Side-chain substitutions in a minibinder against a DUF7668 domain

The target was the DUF7668 domain-containing protein of Propionibacterium acidifaciens.

Target sequence: MIRNENLPSSLVSSIQRIIDLIVEHNWAELSKDAPNSRVQWADMERELNSYGEDYATLPDDFIEKTHFGRLTSGGYWIDCPLWVVGHKTSDLEVQMEAFQKDSDAKWDIQIDDIRVP

Starting minibinder: SIDELVKLIEEVLKNPEKLTEETLEKLKELLKKEMEINEKEVIREIIRQLAKRYGSKKSGKLARSLEDSLKKGRKFTPEYVLRQISRYAQIPD

The predicted pose of the binder on its target:
């Protein structure tokens, strides 16, 4: 059975990229791809290291465990758990918001926090 | 007053259909007014009042999220707090 999720496919792809950069500790590219984030990258690294998990890049079906909704301002809020090796979620999640100027524009993803919910 | 603000927050958390432009603008105005002088003290009082209400999972999750942000030294704006309210109102219990 197919259920249409309300997240555009371009947004799903952008979330994938952002999370993969976080897991890879690629703060230089994150500064370019998520420049309006509210979190400092040093804080992100500290949280990732404090839990000691083997975080993995997002599997193709990650959206099934992701919570999201609409913002009144026209964007989305997204709470995406980090995944670990073995195709399972960890307790840690990335909280972010996404905005788009028009339908062809790159998504402006803003990371708010990384935390256990 | 912060009491008025917290009551409206809890109403929205219990009734997500009340996430209307009117309600969000009222929340934003109350947040701006209360946070004008000392945003962290307002956040602490919101946390305290949310904790006084017995047992709502959404109220507890919001309070814990705000408390975690305080411990991490995050800067609070009315817009950030409003987004957190919207987020936790929409998450299932």
């Amino acid at each position: 059975m197919i259920r249409n999720e309300n997240l555009p496919s371009s947004l799903v792809s952008s979330i994938q990229r952002i999370i993969d950069l976080i897991v890879e500790h690629n703060w230089a590219e994150l500064s370019k791809d998520a420049p309006n984030s509210r979190v400092q990258w040093a804080d992100m690294e500290r949280e990732l290291n404090s839990y000691g998990e083997d975080y993995a890049t997002l599997p193709d079906d990650f959206i099934e465990k992701t919570h999201f909704g609409r913002l009144t301002s026209g964007g989305y809020w997204i709470d995406c758990p980090l995944w670990v090796v073995g195709h399972k979620t960890s307790d840690l999640e990335v909280q972010m918001e996404a905005f788009q100027k028009d339908s062809d524009a790159k998504w402006d993803i803003q990371i708010d926090d990384i935390r256990v919910p | 007053s912060i009491d008025e603000l917290v009551k409206l927050i809890e109403e929205v958390l219990k009734n997500p259909e009340k996430l209307t432009e009117e309600t969000l603008e009222k929340l934003k105005e109350l947040l701006k007014k209360e946070m004008e002088i000392n945003e962290k003290e307002v956040i602490r009082e919101i946390i305290r009042q949310l904790a006084k209400r017995y047992g709502s999972k959404k109220s507890g999750k919001l309070a814990r999220s705000l408390e975690d942000s305080l411990k991490k030294g995050r800067k609070f704006t009315p817009e950030y707090v409003l987004r957190q309210i919207s987020r936790y109102a929409q998450i299932p219990d």

All structures and effects on binding described here were predicted by computer rather than measured.

Candidate 1. The substitution S65E, in the binder's fourth helix, had a negative predicted effect. It replaced a small hydroxyl side chain with a longer, charged one. Neither this candidate nor the starting sequence could be placed reliably on the target, so no contact explained the difference. The starting sequence remained the working design.

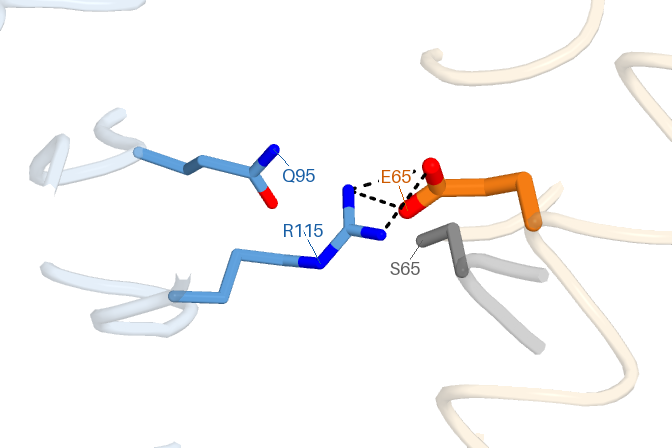
S65E near target Q95 and R115, with the old side chain in gray, the new one in orange and target residues in blue. These views use one predicted model apiece and draw its polar contacts as dashes; the text counts only contacts that most of the models share.

Candidate 2. For Q90M, in the fifth helix, the predicted effect was negative. Methionine exchanged a polar amide for a flexible, nonpolar side chain, but the binding mode was uncertain both before and after, leaving the cause unclear. Q90 was retained.

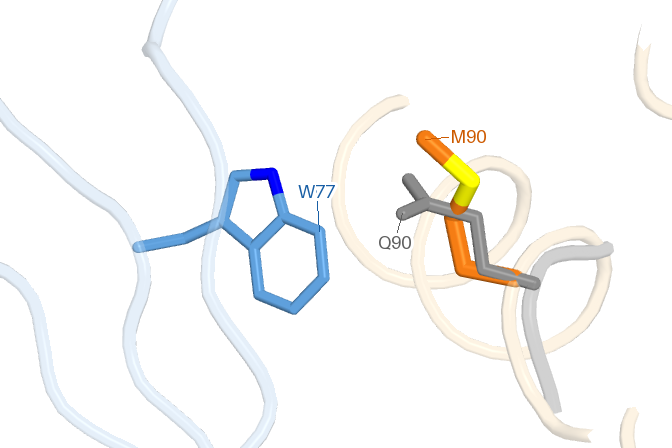
Q90M near target W77, with the old binder laid onto the new pose.

Candidate 3. K75P, in the loop between the fourth and fifth helices, had a strongly positive predicted effect. The binder now took up a defined position, with the backbone of P75 hydrogen-bonded to target R38. Proline may have stiffened the loop in a suitable shape, and removing lysine may also have eased the approach to a positively charged arginine. This candidate became the working design.

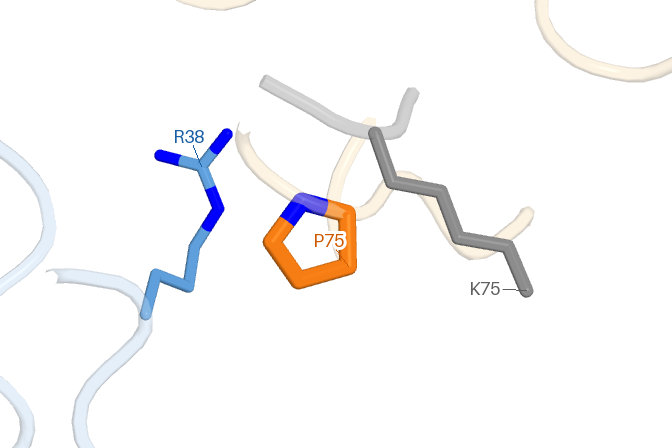
K75P with target R38.

Candidate 4. With Q90L, the predicted effect was strongly negative. In the working design, Q90 formed a hydrogen bond to the backbone of target R70. Leucine's side chain cannot form such bonds, and the candidate had no dependable binding mode. As with methionine, a nonpolar group seemed ill suited here, and glutamine stayed.

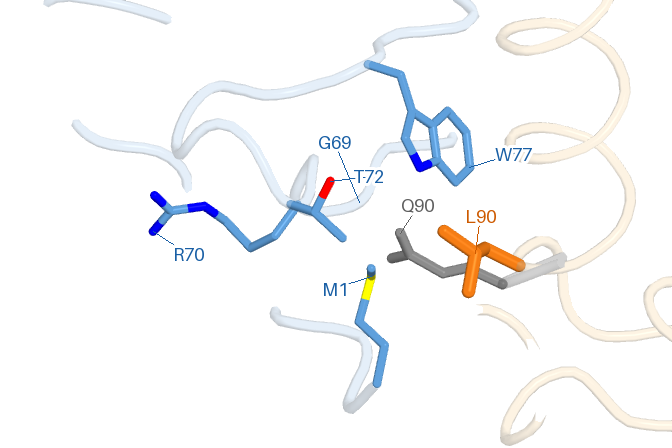
Q90L among target G69, R70, T72 and W77.

Candidate 5. Y88W, in the fifth helix, gave a negative predicted effect. Tyrosine had only grazed target Q95 and R115, whereas the larger tryptophan rested against target P117 and the binder shifted. Binder R83 gained contact with target W77 and a salt bridge to target D79, but binder K72 came close to the similarly charged target R115. Binder S69 and R74 both lost hold of target R38. These costs apparently outweighed the gains, and Y88 was kept.

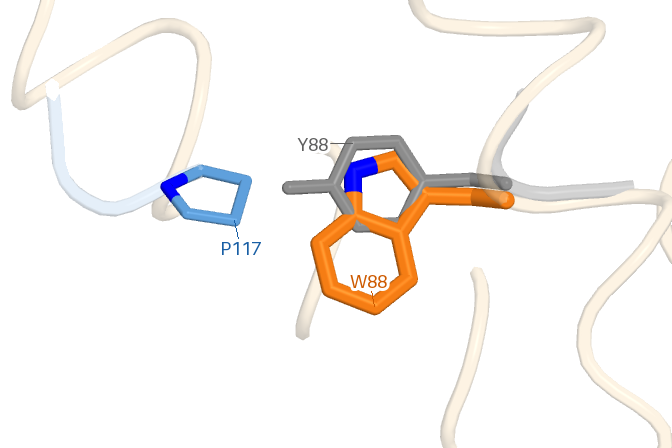
Y88W with target P117, with the old binder laid onto the new pose.

Candidate 6. The predicted effect of Q90N was negative. Asparagine kept the amide but was shorter by a methylene group, and the complex could no longer be modelled with confidence. The shorter side chain may not have reached the backbone of target R70, so polarity alone seemed insufficient in this working design, which was left unchanged.

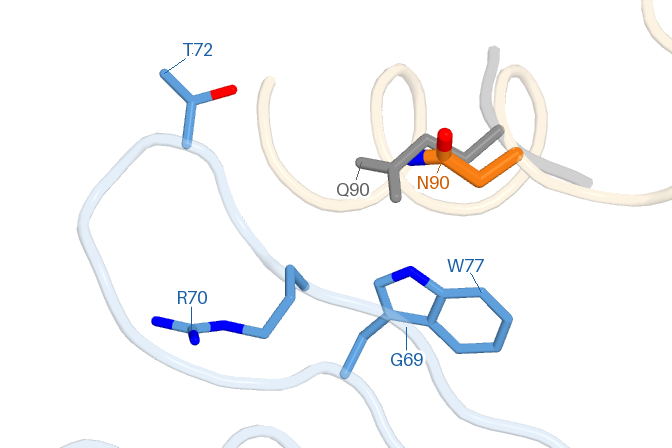
Q90N among target G69, R70, T72 and W77.

Candidate 7. L19V, in a loop early in the binder, produced a negative predicted effect. Neither residue touched the target consistently, yet binder S69 lost its hydrogen bond to target R38 and binder R83 lost contact with target F99. The smaller, branched valine perhaps disturbed the binder's own packing and so altered the interface indirectly. Leucine was retained.

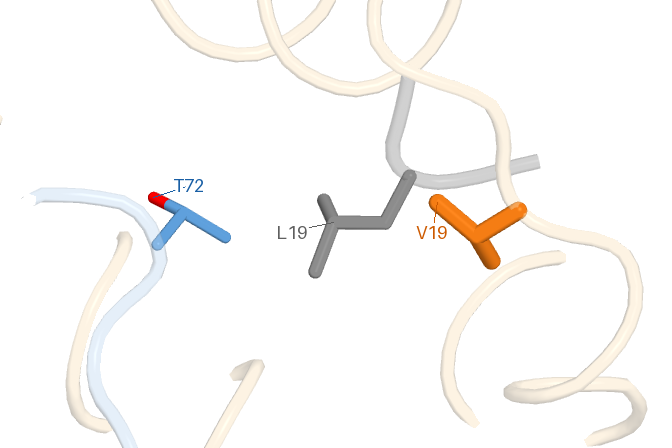
L19V with target T72.

Candidate 8. For Q84E, in the fifth helix, the predicted effect was strongly negative. Glutamine had formed a hydrogen bond with target E97; with glutamate, the binder's placement became uncertain. The two side chains have nearly the same shape, so the likely cause was replacing a hydrogen-bond donor with a negative charge facing another acid. The substitution was dropped.

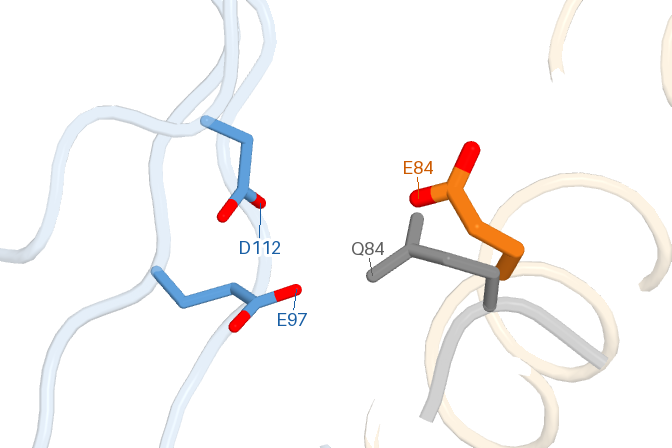
Q84E near target E97 and D112.

Candidate 9. R74Y, in the loop next to P75, had a negative predicted effect. Arginine had lain against target R38 and V39 and formed a salt bridge with target D113. Tyrosine kept the packing, removed the like-charge pairing with R38 and added a hydrogen bond to target D43, but gave up the salt bridge. Binder D68 also ended up near the acidic D113, and binder R83 lost contact with target F99. A positive charge beside D113 seemed worth its proximity to R38, and R74 stayed.

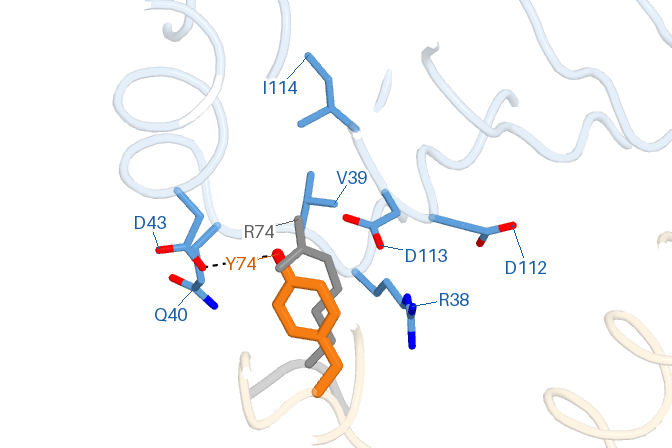
R74Y among target R38, V39, D43 and D113.

Candidate 10. Substituting Q84I gave a negative predicted effect. Isoleucine could not replace glutamine's hydrogen bond to target E97, and no reliable complex emerged. Together with the glutamate result, this suggested that the position needed a donor for E97, with a nonpolar group less harmful than an opposing acid. Q84 was kept.

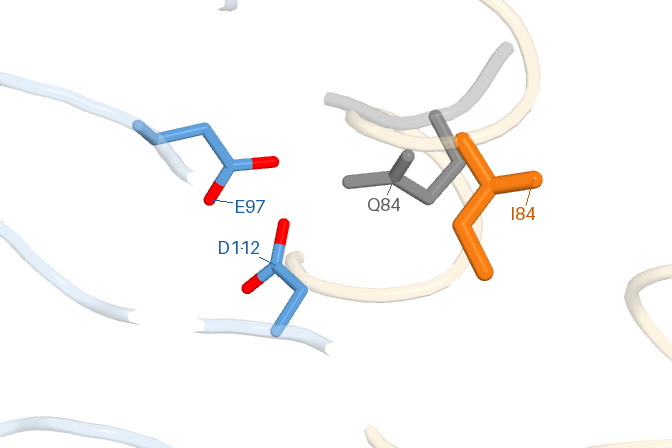
Q84I near target E97 and D112.

Candidate 11. The predicted effect of Y88H was strongly negative. With the smaller, more polar histidine ring, the binder lacked a well-defined position on the target. Tyrosine's light contact with target Q95 and R115 did little to explain so large a change, although both replacements hinted that ring size and shape mattered. Tyrosine remained.

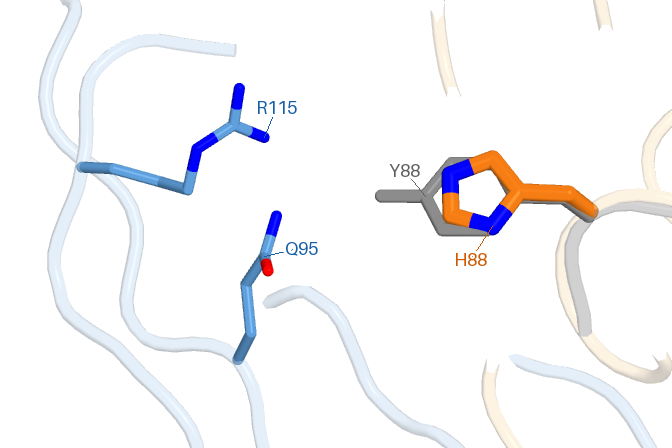
Y88H near target Q95 and R115, with the variant laid onto the earlier design's pose.

Candidate 12. S69A, in the fourth helix, had a strongly negative predicted effect. It removed only the hydroxyl that had hydrogen-bonded to target R38, yet the binding mode became unreliable. Since alanine generally suits helices, the missing bond was a likelier cause than damage to the fold. S69 was retained.

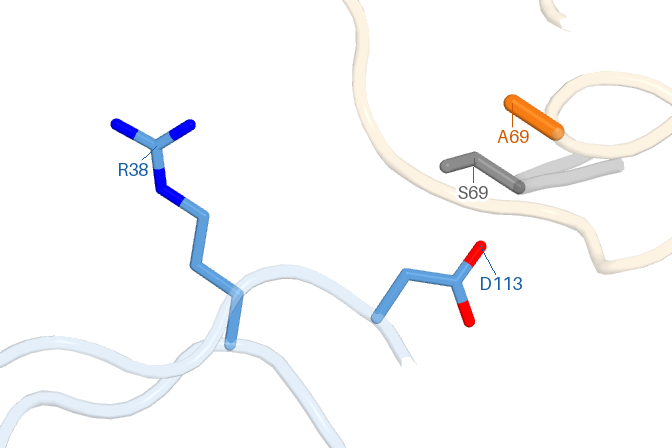
S69A near target R38 and D113.

Candidate 13. With D68E, also in the fourth helix, the predicted effect was negative. Aspartate had formed a salt bridge with target R115. Glutamate preserved the charge, but the candidate could not be positioned with confidence. The longer acid may have fitted poorly at a site that also lay near the negative target D113. The working design did not change.

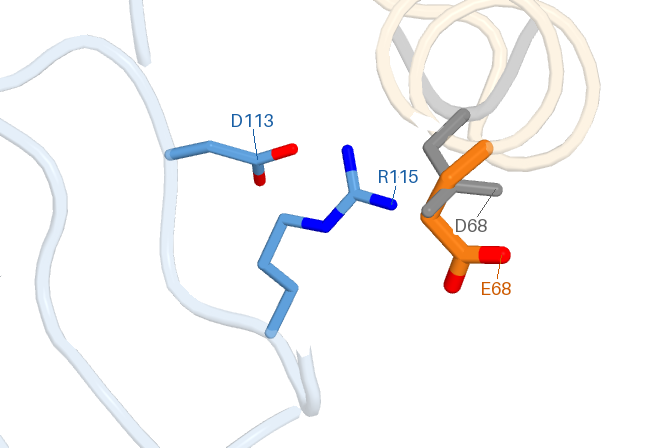
D68E near target D113 and R115.

Candidate 14. Y80D, in the fifth helix, yielded a negative predicted effect. Tyrosine had hydrogen-bonded to target R38 while lying against both R38 and target D112. With aspartate, no trustworthy arrangement was found. Although an acid can pair with arginine, this one lacked the ring's reach and surface and may have been repelled by D112. Y80 stayed.

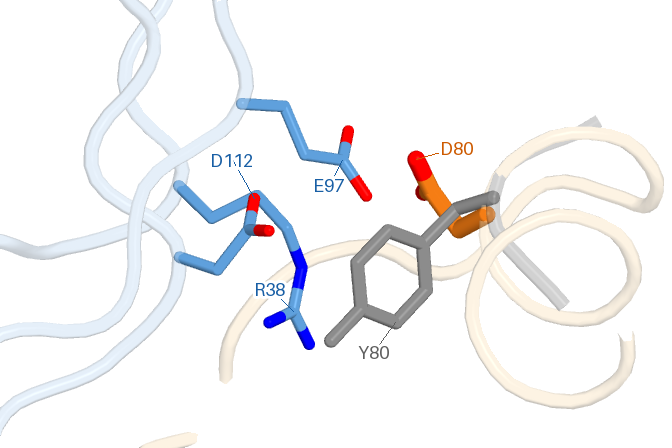
Y80D near target R38, E97 and D112, with the variant laid onto the earlier design's pose.

Candidate 15. For S86E, in the fifth helix, the predicted effect was strongly positive. Serine had made no lasting contact with the target. Glutamate lay against target L71 and T72 and formed hydrogen bonds to both the backbone and side chain of T72. Its length probably bridged a gap that serine could not, bringing its carboxylate to available donors. The substitution joined K75P in the working design.

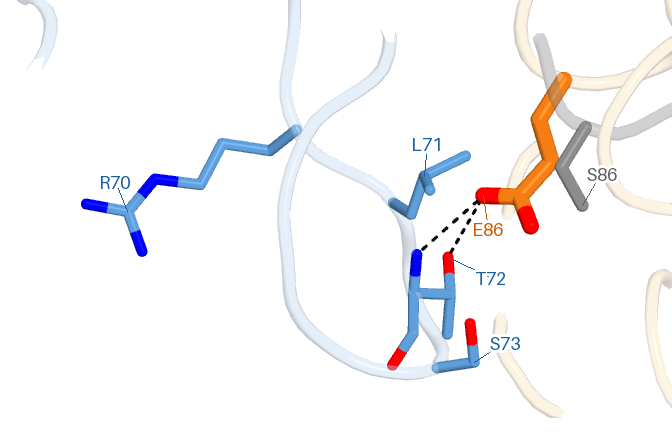
S86E beside target R70, L71, T72 and S73.

Candidate 16. D68S had a positive predicted effect. Aspartate's salt bridge to target R115 gave way to a hydrogen bond from serine to target D113, and binder Y88 gained a hydrogen bond to R115. This came despite binder K72 losing its salt bridges to target E47 and D113 and its hydrogen bond to the backbone of target I114. Considering glutamate as well, a small neutral donor appeared to suit this mixed-charge patch better than either acid. S68 was carried forward.

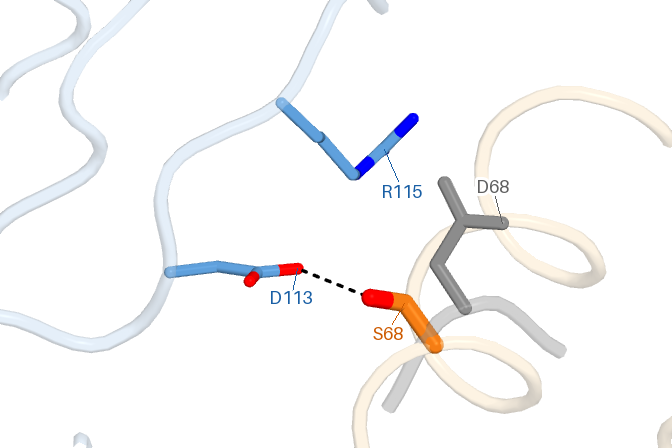
D68S near target D113 and R115.

Candidate 17. The predicted effect of Q90D was essentially neutral. In the current working design, glutamine lay against target W77 and hydrogen-bonded to both W77 and the backbone of target R70. Aspartate kept the W77 interactions and lost the R70 bond, while binder R74 and Y80 gained contact with target D113 and D112, respectively. The R70 bond thus seemed dispensable here. Asparagine had been tried before S86E and D68S, which might explain why the two short side chains fared differently. Q90 was retained.

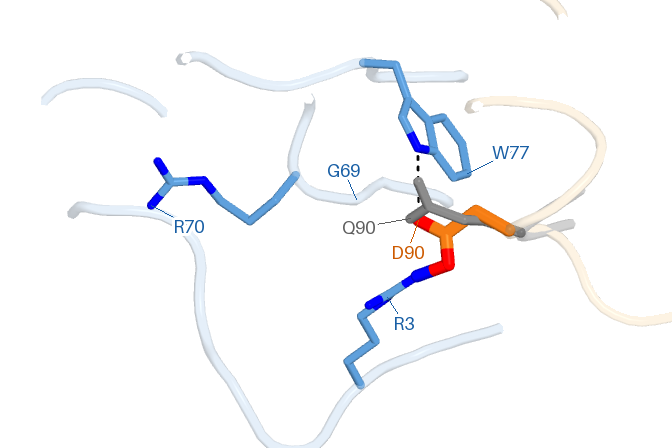
Q90D among target G69, R70 and W77.

The best design overall was candidate 16, which combined K75P, S86E and D68S. It had a confidently modelled interface, and its predicted binding was far better than that of the starting sequence.

Final minibinder: SIDELVKLIEEVLKNPEKLTEETLEKLKELLKKEMEINEKEVIREIIRQLAKRYGSKKSGKLARSLESSLKKGRPFTPEYVLRQIERYAQIPD

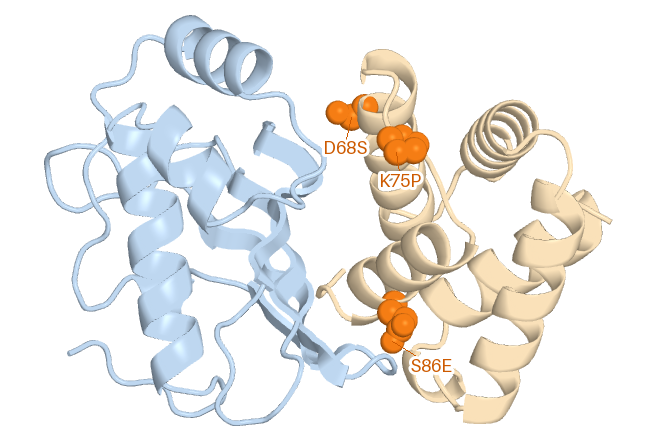
The final complex, with the target in pale blue, the binder in pale orange and side chains that differ from the start as orange spheres.

Against this target, the predictions favored a binder that surrounded target R38, using a hydroxyl at position 69, an arginine at 74 that also paired with target D113, the backbone of a proline at 75, and a tyrosine at 80. Beside target D113 and R115, they favored a small neutral donor at 68 and tyrosine at 88.

Along the target's strands and adjoining loop, they favored a neutral amide at binder position 84 for target E97, a glutamate at 86 long enough to reach target T72, and glutamine at 90 against target W77, with aspartate tolerated there in the final design. Binder R83 formed a salt bridge with target E97, and binder R87 did so with target D79 and D112. Binder L24, I91 and P92 rested against target T72, W77 and H67, respectively. None of these supporting positions was varied, so their individual importance remained untested.

The predictions disfavored acids at 68, 80 and 84, all near target carboxylates, and nonpolar replacements for the hydrogen-bonding side chains at 69, 84 and 90. They also went against removing the charge at 74, swapping the ring at 88, or shortening L19 despite its lack of consistent target contact.